# Fitting a minibinder to a peptidoglycan DD-metalloendopeptidase family protein

An arginine on a loop, positively charged at its tip but hydrocarbon along its stem, marked the binding site on this target, a peptidoglycan DD-metalloendopeptidase family protein from Croceicoccus. Beside it lay strands bearing aromatic and aliphatic side chains and further arginines.

Target sequence: MRGVVILLVSLSMPLASAAGSGASAAEPPGHGPAPRDRDTAANRRLPVEGTILSAYHARDAAGLRNPGVTIAARASAPVIAPRAGEIAFAGPFRGHGMVVIIRHPARLTSVIAGLGELAVVPGQPVGRGALLGRAGGDPARIFYQIRCDGRPIDPLRVSEGEDR

The starting binder was a helical protein of 73 residues: MSEVDRILEELFEVVKAYYRKYKDTGETVQQALELFKELFQIGMDSILPVESEEEIDKKAKAKAEELKKELEQ

Computed backbone of the complex, before any changes:
């Protein structure tokens, strides 16, 4: 299903440099990725409770890799912020339902699509676990992606803080 | 008009409207262009384009530059 990921690197003004120099090592000490619960999003790394239908890099029927994860959830399931950040976008976009984009420190961005209701507005700061909205559709399917410097990475391998 | 062209035209209007609504609360042109890039990747996830990667990239860059000029006026 997924097409080619197109990077628009040259479109930007000079990239925001010095993210490393200005960022503190605010991530609390932690071990690597938490053990995976098979086929469950009850693990605190995902924005919605549900079952992973398509994991990061899983191939679809056309052989294209998933640039994030796709989660089957209950209709109207609450969708939460997986990491603290600021809302960069919250609104409808094409056939993806409502889309929320969250910018985080260290050039990380979360993309969450498939919501039917939004509880946030652009510019709003959110903490981890903050309600973003509710899943749309019946059955509900939530797409979740993390990008580092514009490139998709495995959302389940991104280090998370030890906060609650 | 290809599906890629339609995504780019829709995205131009979406990001322009978004920037105009939120510029007074701190949205910058650079942030709007990053949003354009992010939304483009999402739009492309739902299609199988007939254009080559090089052609798509060229189209996207051209539209983004047009958007940048529009927002800077």
């Amino acid at each position: 299903m997924r097409g080619v990921v197109i990077l628009l690197v040259s479109l930007s003004m000079p990239l925001a440099s010095a993210a490393g120099s200005g960022a503190s090592a605010a991530e609390p000490p932690g071990h690597g990725p938490a053990p995976r619960d098979r086929d469950t999003a009850a693990n605190r790394r995902l924005p919605v409770e549900g079952t992973i239908l398509s994991a990061y890099h899983a191939r679809d029927a056309a052989g294209l890799r998933n640039p994030g994860v796709t989660i089957a959830a209950r209709a109207s399931a609450p969708v939460i912020a997986p990491r603290a950040g600021e809302i960069a976008f919250a609104g409808p976009f094409r056939g993806h339902g409502m889309v929320v984009i969250i910018r985080h420190p260290a050039r990380l961005t979360s993309v969450i699509a498939g919501l039917g209701e939004l509880a946030v507005v652009p510019g709003q700061p959110v903490g981890r676990g903050a309600l973003l909205g509710r899943a749309g559709g019946d059955p509900a399917r939530i797409f979740y992606q993390i990008r580092c410097d514009g490139r998709p990475i495995d959302p389940l391998r991104v280090s998370e803080g030890e906060d609650r | 008009m290809s599906e890629v062209d339609r995504i780019l035209e829709e995205l131009f209007e979406v990001v322009k409207a978004y920037y105009r609504k939120y510029k007074d609360t701190g949205e910058t042109v650079q942030q709007a262009l990053e949003l354009f890039k992010e939304l483009f990747q999402i739009g492309m996830d739902s299609i199988l384009p007939v254009e080559s990667e090089e052609e798509i990239d060229k189209k996207a860059k051209a539209k983004a530059e047009e958007l940048k000029k529009e927002l800077e006026q």

All structures here were modeled, so every effect on binding is a prediction rather than a measurement.

The binder's first helix ran past the target's loop arginine, R94, and on to F93, F89 and P122. Its second helix reached target residues including I101, V111, R103 and R147. A script chose the replacements, all in the binder, and each design was built from and compared with the current lead, initially the starting binder.

## Y22N

Y22N was predicted to impair binding. The tyrosine, in the first helix, had rested against the target's P122, whereas asparagine only grazed it, and the binder settled differently. Aromatic rings stack well against proline, and a small polar amide probably could not replace that surface. The starting binder remained the current lead.

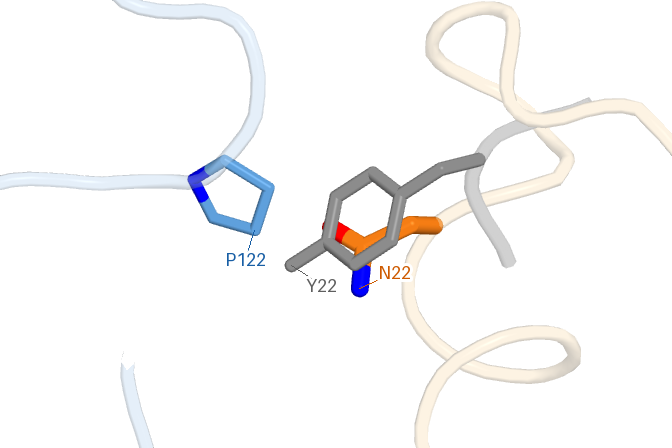
Y22N beside the target's P122, with the old side chain gray, the new one orange and target residues blue. The close-ups each come from a single predicted structure, whose polar contacts are dashed; the text goes by what most predictions agree on, which may be fewer bonds.

## Y22N + Q31D

For Y22N + Q31D, the predicted effect was strongly negative, and the pair was dropped. No reliable binding arrangement emerged. Q31, in the binder's second helix, had only brushed the target's R103. Because Y22N alone was less damaging, aspartate apparently added to the harm despite the nearby positive charge, perhaps because it favors helices less than glutamine does.

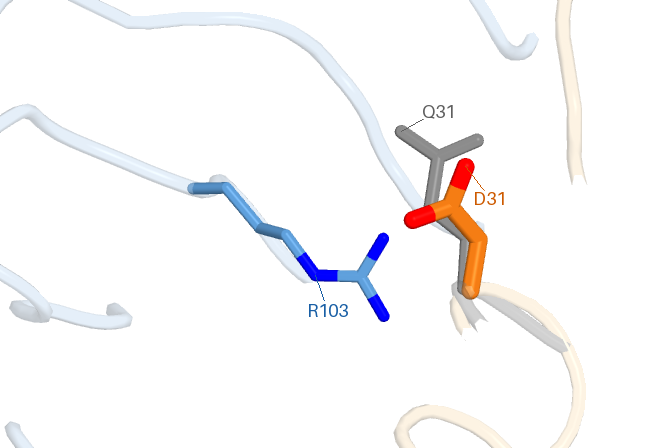
Q31D near the target's R103, with the variant laid onto the earlier design's pose.

## I7F + L39I

I7F + L39I was predicted to impair binding severely. In the current lead, I7 of the first helix lay along the target's R94, and L39 of the second sat among F89, F93 and I101. Both replacements kept hydrophobic character but changed shape. The model could not place the variant with confidence, and neither replacement could be blamed individually. Neither was kept.

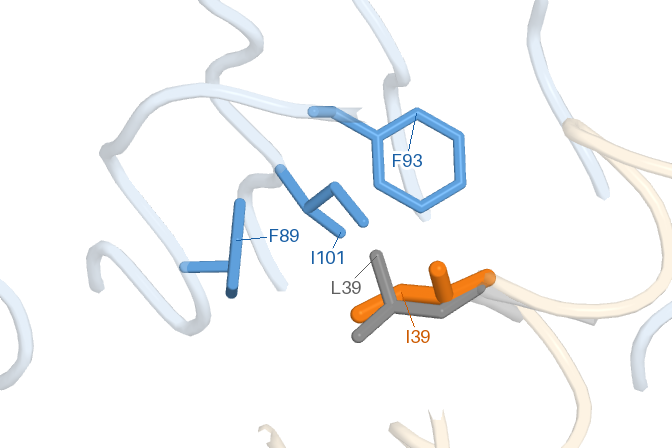
L39I among the target's F89, F93 and I101.

## K37V + E38I + G43E + D45P

The combination K37V + E38I + G43E + D45P, all in the second helix, was predicted to improve binding. E38 had formed a salt bridge with the target's R103 and a backbone hydrogen bond with R147; isoleucine instead made nonpolar contact with I101, V111 and R147. G43 had scarcely reached the target, but glutamate lay against F93, R94 and H96, forming a salt bridge with R94 and a hydrogen bond with H96. V37 met the target's L15, where lysine had held nothing steadily. P45 only skimmed the target's L64, much as aspartate had skimmed other residues.

The binder also repositioned: its E3 paired with the target's R94, its E27 paired with R103, and its Q31 leaned on R103. Greater hydrophobic coverage with new charge pairing plausibly explained the gain, though no single replacement could be credited. All four were carried into the new current lead.

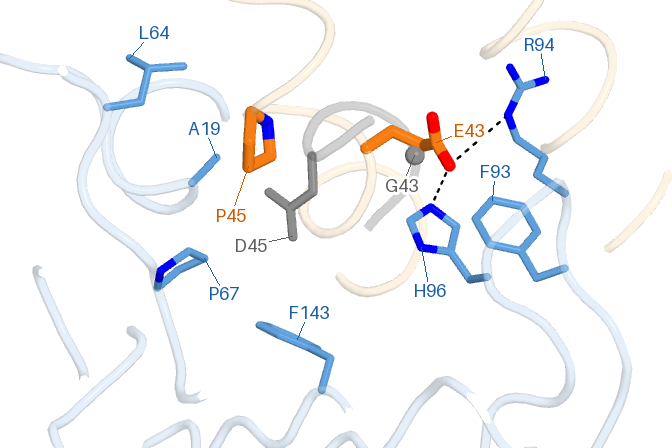
D45P and G43E, with target residues including L64, F93, R94 and H96.

## Q31Y + L35F + I38V + K68R

A large negative effect was predicted for Q31Y + L35F + I38V + K68R, so the current lead stood. Y31 still touched the target's R103 but lacked the backbone hydrogen bond seen with glutamine. F35 kept the target's F89 and I101 while losing A88. V38 retained isoleucine's partners, and position 68, in the third helix, stayed unengaged.

As the binder moved, its L39 lost the target's F89 and I101, and its L48 lost L64. The larger rings may have kept the second helix from seating closely, although their effects were not isolated.

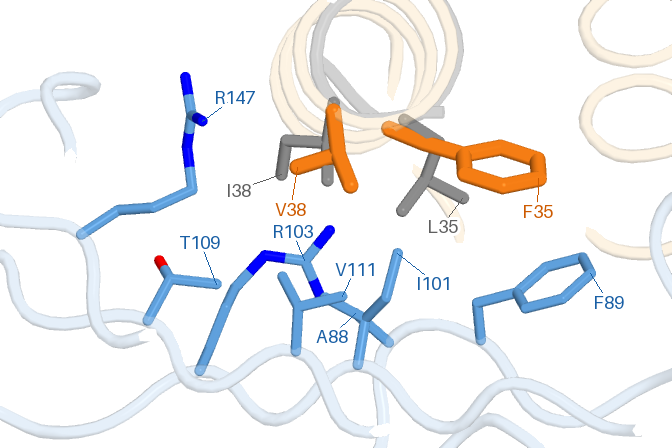
I38V and L35F, with target residues including A88, F89, I101, V111 and R147.

## E10K + M44V

E10K + M44V was predicted to impair binding greatly and was discarded. E10, in the first helix, had lain against the target's R94 and formed a salt bridge with it. Lysine brought a positive charge near that arginine, the binder shifted, and its I7 lost R94 too. Position 44 had no steady partner either way. Charge reversal was the likeliest cause, though valine's low helix propensity may have contributed.

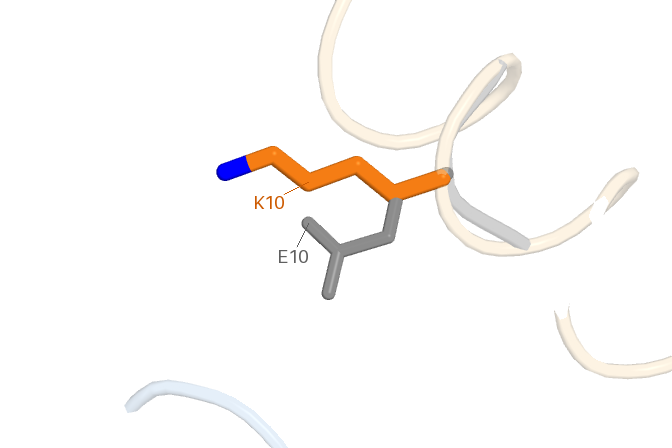
E10K, with the old binder laid onto the new pose and no target residue close enough to be drawn.

## L39S

With L39S alone, the predicted effect was strongly negative. Leucine had filled the space among the target's F89, F93 and I101, and with serine no dependable complex was modeled. A small hydroxyl-bearing side chain probably left this greasy patch poorly covered. Leucine stayed.

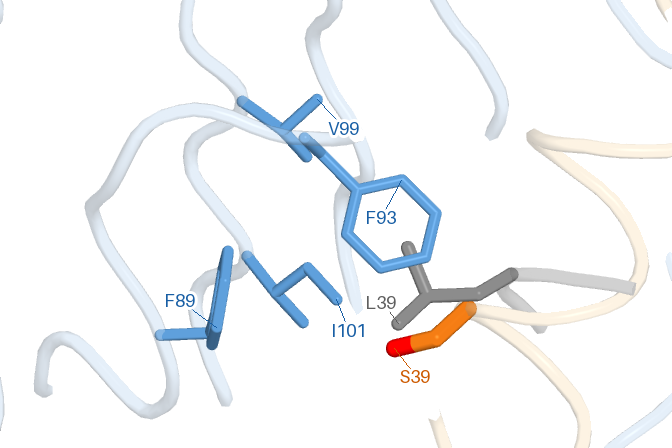
L39S amid the target's F89, F93, V99 and I101.

## L48M

L48M left predicted binding essentially unchanged. The leucine, late in the second helix, had touched the target's L64, while the more flexible methionine found no lasting partner. This suggested that the contact contributed little. The current lead was retained.

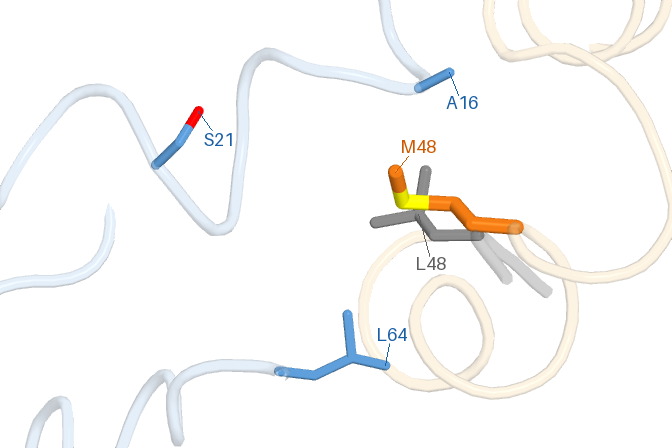
L48M with the target's A16, S21 and L64.

## E10K + D57L

The predicted effect of E10K + D57L was negative, and neither was adopted. This time K10 had no stable target contact, so glutamate's salt bridge with R94 was again missing. Position 57, in the third helix, engaged nothing consistently before or after. The binder moved, and its L35 left the target's F89. Both E10K designs thus pointed to the value of the acid, although neither tested it alone.

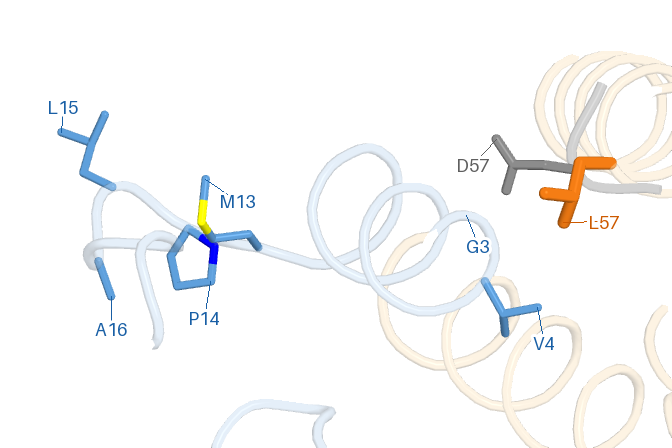
D57L with target residues including M13, P14, L15 and A16.

## E27D + L33V + E34Q + E65Q

E27D + L33V + E34Q + E65Q was predicted to impair binding. D27, in the loop between the first two helices, kept the salt bridge to the target's R103 but came near the like-charged E86. Neutral Q34 gave up glutamate's salt bridge to R103 and hardly touched it. Positions 33 and 65 remained without steady partners.

In the altered arrangement, the binder's V14, L35 and L48 lost the target's F89, I101 and L64, respectively. Poorer charge pairing and looser packing may both have mattered. The current lead was unchanged.

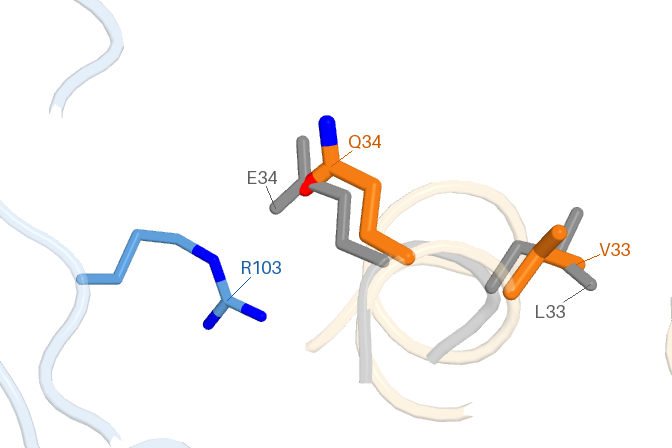
E34Q and L33V with the target's R103, the old binder laid onto the new pose.

## I42L

I42L was predicted to improve binding. Isoleucine, in the second helix, had contacted the target's H96 and V111. With the binder repositioned, leucine kept H96 and exchanged V111 for V99 and F143. These side chains are isomers, but leucine branches farther from the backbone, which probably suited this hydrophobic recess better. The design became the current lead.

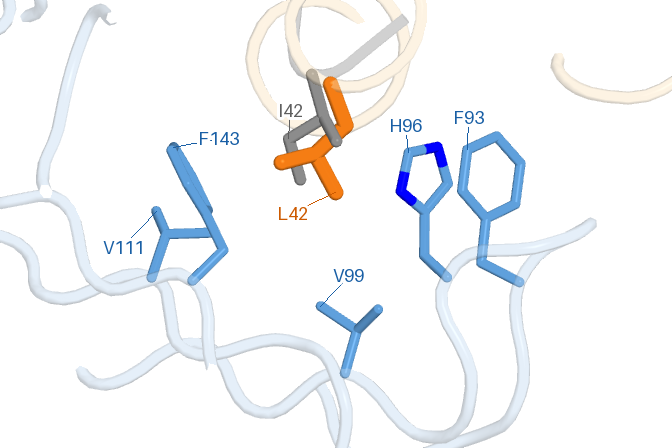
I42L among the target's F93, H96, V99, V111 and F143.

## L39F

For L39F, the predicted effect was negative, so leucine was retained. Phenylalanine contacted the same target residues, F89, F93 and I101, but the binder shifted. Its F40 gained the target's L15 while its L42 lost V99. The ring was hydrophobic enough, yet its bulk may have disturbed the neighboring fit.

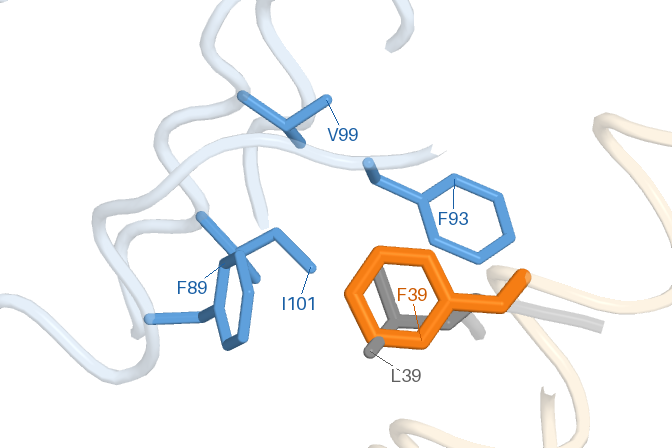
L39F with the target's F89, F93, V99 and I101.

## L35V + E43K

L35V + E43K was predicted to impair binding and was set aside. The shorter V35 kept the target's F89 but no longer reached I101. K43 touched the target's F93 and H96 and hydrogen-bonded to the backbone of R94. However, glutamate's hydrogen bond to H96 disappeared, and its salt bridge with R94 gave way to neighboring positive charges.

The binder's E3 and I7 also lost R94. New contacts from its T25 to the target's G123, and from its L42 to F93 and V111, apparently did not compensate. Either replacement could have contributed.

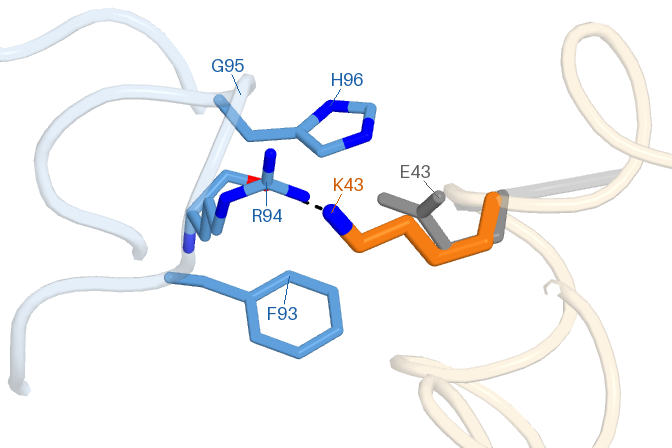
E43K beside the target's F93, R94, G95 and H96.

## L39K

L39K was predicted to impair binding sharply. Lysine kept leucine's contacts with the target's F89 and F93 but lost I101, while the repositioned binder's L42 picked up F93. Lysine's hydrocarbon stem can lie against rings, but its charged tip was probably costly in such nonpolar surroundings. The current lead stood.

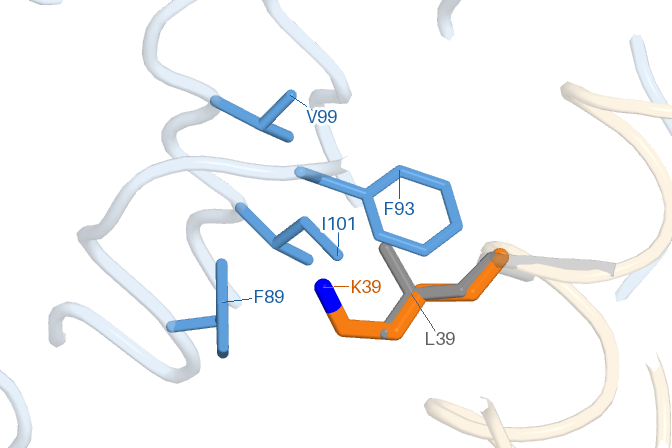
L39K against the target's F89, F93, V99 and I101.

## L39E

L39E had a large negative predicted effect and was not kept. Leucine's contacts with the target's F89, F93 and I101 gave way to a complex too uncertain to interpret. Together with the serine and lysine results, this suggested that the patch disfavored polar groups of any charge.

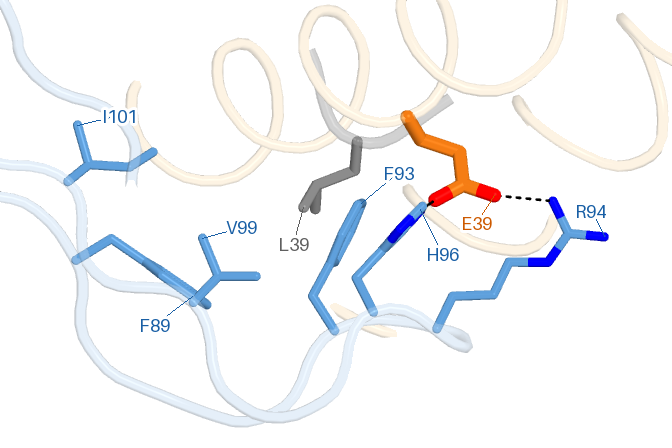
L39E with target residues including F89, F93, R94 and I101.

## E27D

On its own, E27D was predicted to impair binding. The loop glutamate had formed a salt bridge with the target's R103; aspartate held no steady contact, and the binder moved. Aspartate had reached R103 in the earlier combination, but then lay near the target's E86. Glutamate's extra methylene seemingly allowed a more comfortable pairing, and it was retained.

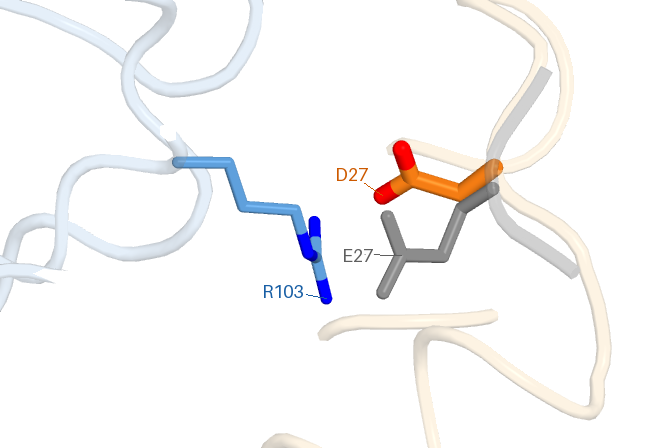
E27D and the target's R103.

## T25K + L39I

The predicted effect of T25K + L39I was positive, and both entered the current lead. Loop position 25 had no consistent target contact as threonine or lysine, and I39 met the same F89, F93 and I101 as leucine had. The contacts therefore did not explain the gain, and neither replacement was tested alone. Isoleucine was evidently tolerated here, so the poor result for I7F + L39I may have reflected I7F or the different surrounding sequence.

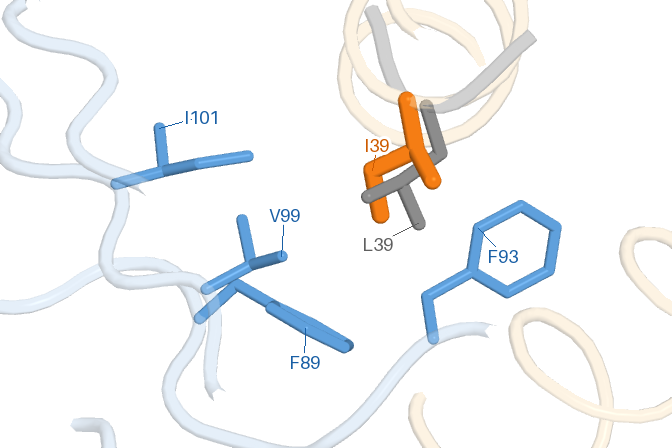
L39I with the target's F89, F93, V99 and I101.

## E3D + I7E + Q31N + L48F

E3D + I7E + Q31N + L48F was predicted to impair binding severely, leaving the current lead in place. The binder's E3 had paired with the target's R94, and I7 had lain along it. Q31 had touched R103 and made a backbone hydrogen bond with it, and L48 had met L64. The variant could not be positioned reliably. Shortening residues 3 and 31 and removing nonpolar surface at 7 were plausible causes, but could not be separated from each other or from L48F.

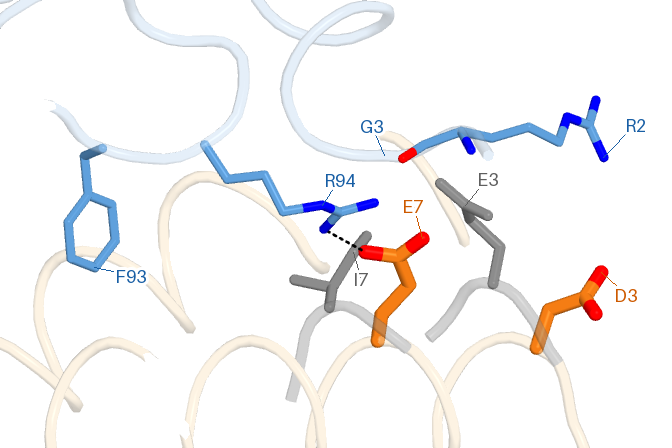
I7E and E3D with the target's R2, G3, F93 and R94.

## The final design

The best design overall carried T25K + K37V + E38I + L39I + I42L + G43E + D45P. It was predicted to bind far better than the starting binder, with a confidently modeled interface.

Final sequence: MSEVDRILEELFEVVKAYYRKYKDKGETVQQALELFVIIFQLEMPSILPVESEEEIDKKAKAKAEELKKELEQ

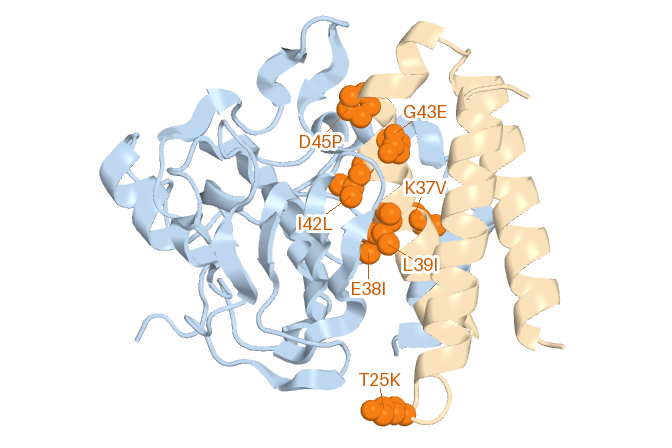
The whole final complex, with the target pale blue, the binder pale orange and side chains that differ from the start shown as orange spheres.

## What this target wants from a binder

The predictions favored an aliphatic center. Binder position 39 suited leucine or isoleucine against the target's F89, F93 and I101, while small polar, charged and aromatic replacements fared worse. Leucine was preferred to isoleucine at 42, where it reached the target's V99 and F143. The binder's L35 and I38 extended this surface over I101 and V111, though their evidence came from combined replacements.

Along the first helix, the binder's L11, V14 and Y18 covered the target's F93 and F89, with Y18 also hydrogen-bonding to the backbone of A88; these were never varied. Tyrosine was favored over asparagine at 22, against the target's P122.

Around that center, the predictions favored glutamates facing arginines. The binder's E3, E10 and E43 paired with the target's R94, with I7 alongside. Its E27 and E34 paired with R103, supported by Q31, and its Q41 hydrogen-bonded to R147. The models argued against shortening E27 and, less directly, against lysine at 10 or 43 and against replacing I7 or Q31. Above all, they favored keeping polar groups out of the hydrophobic center and long acidic side chains at its positively charged rim.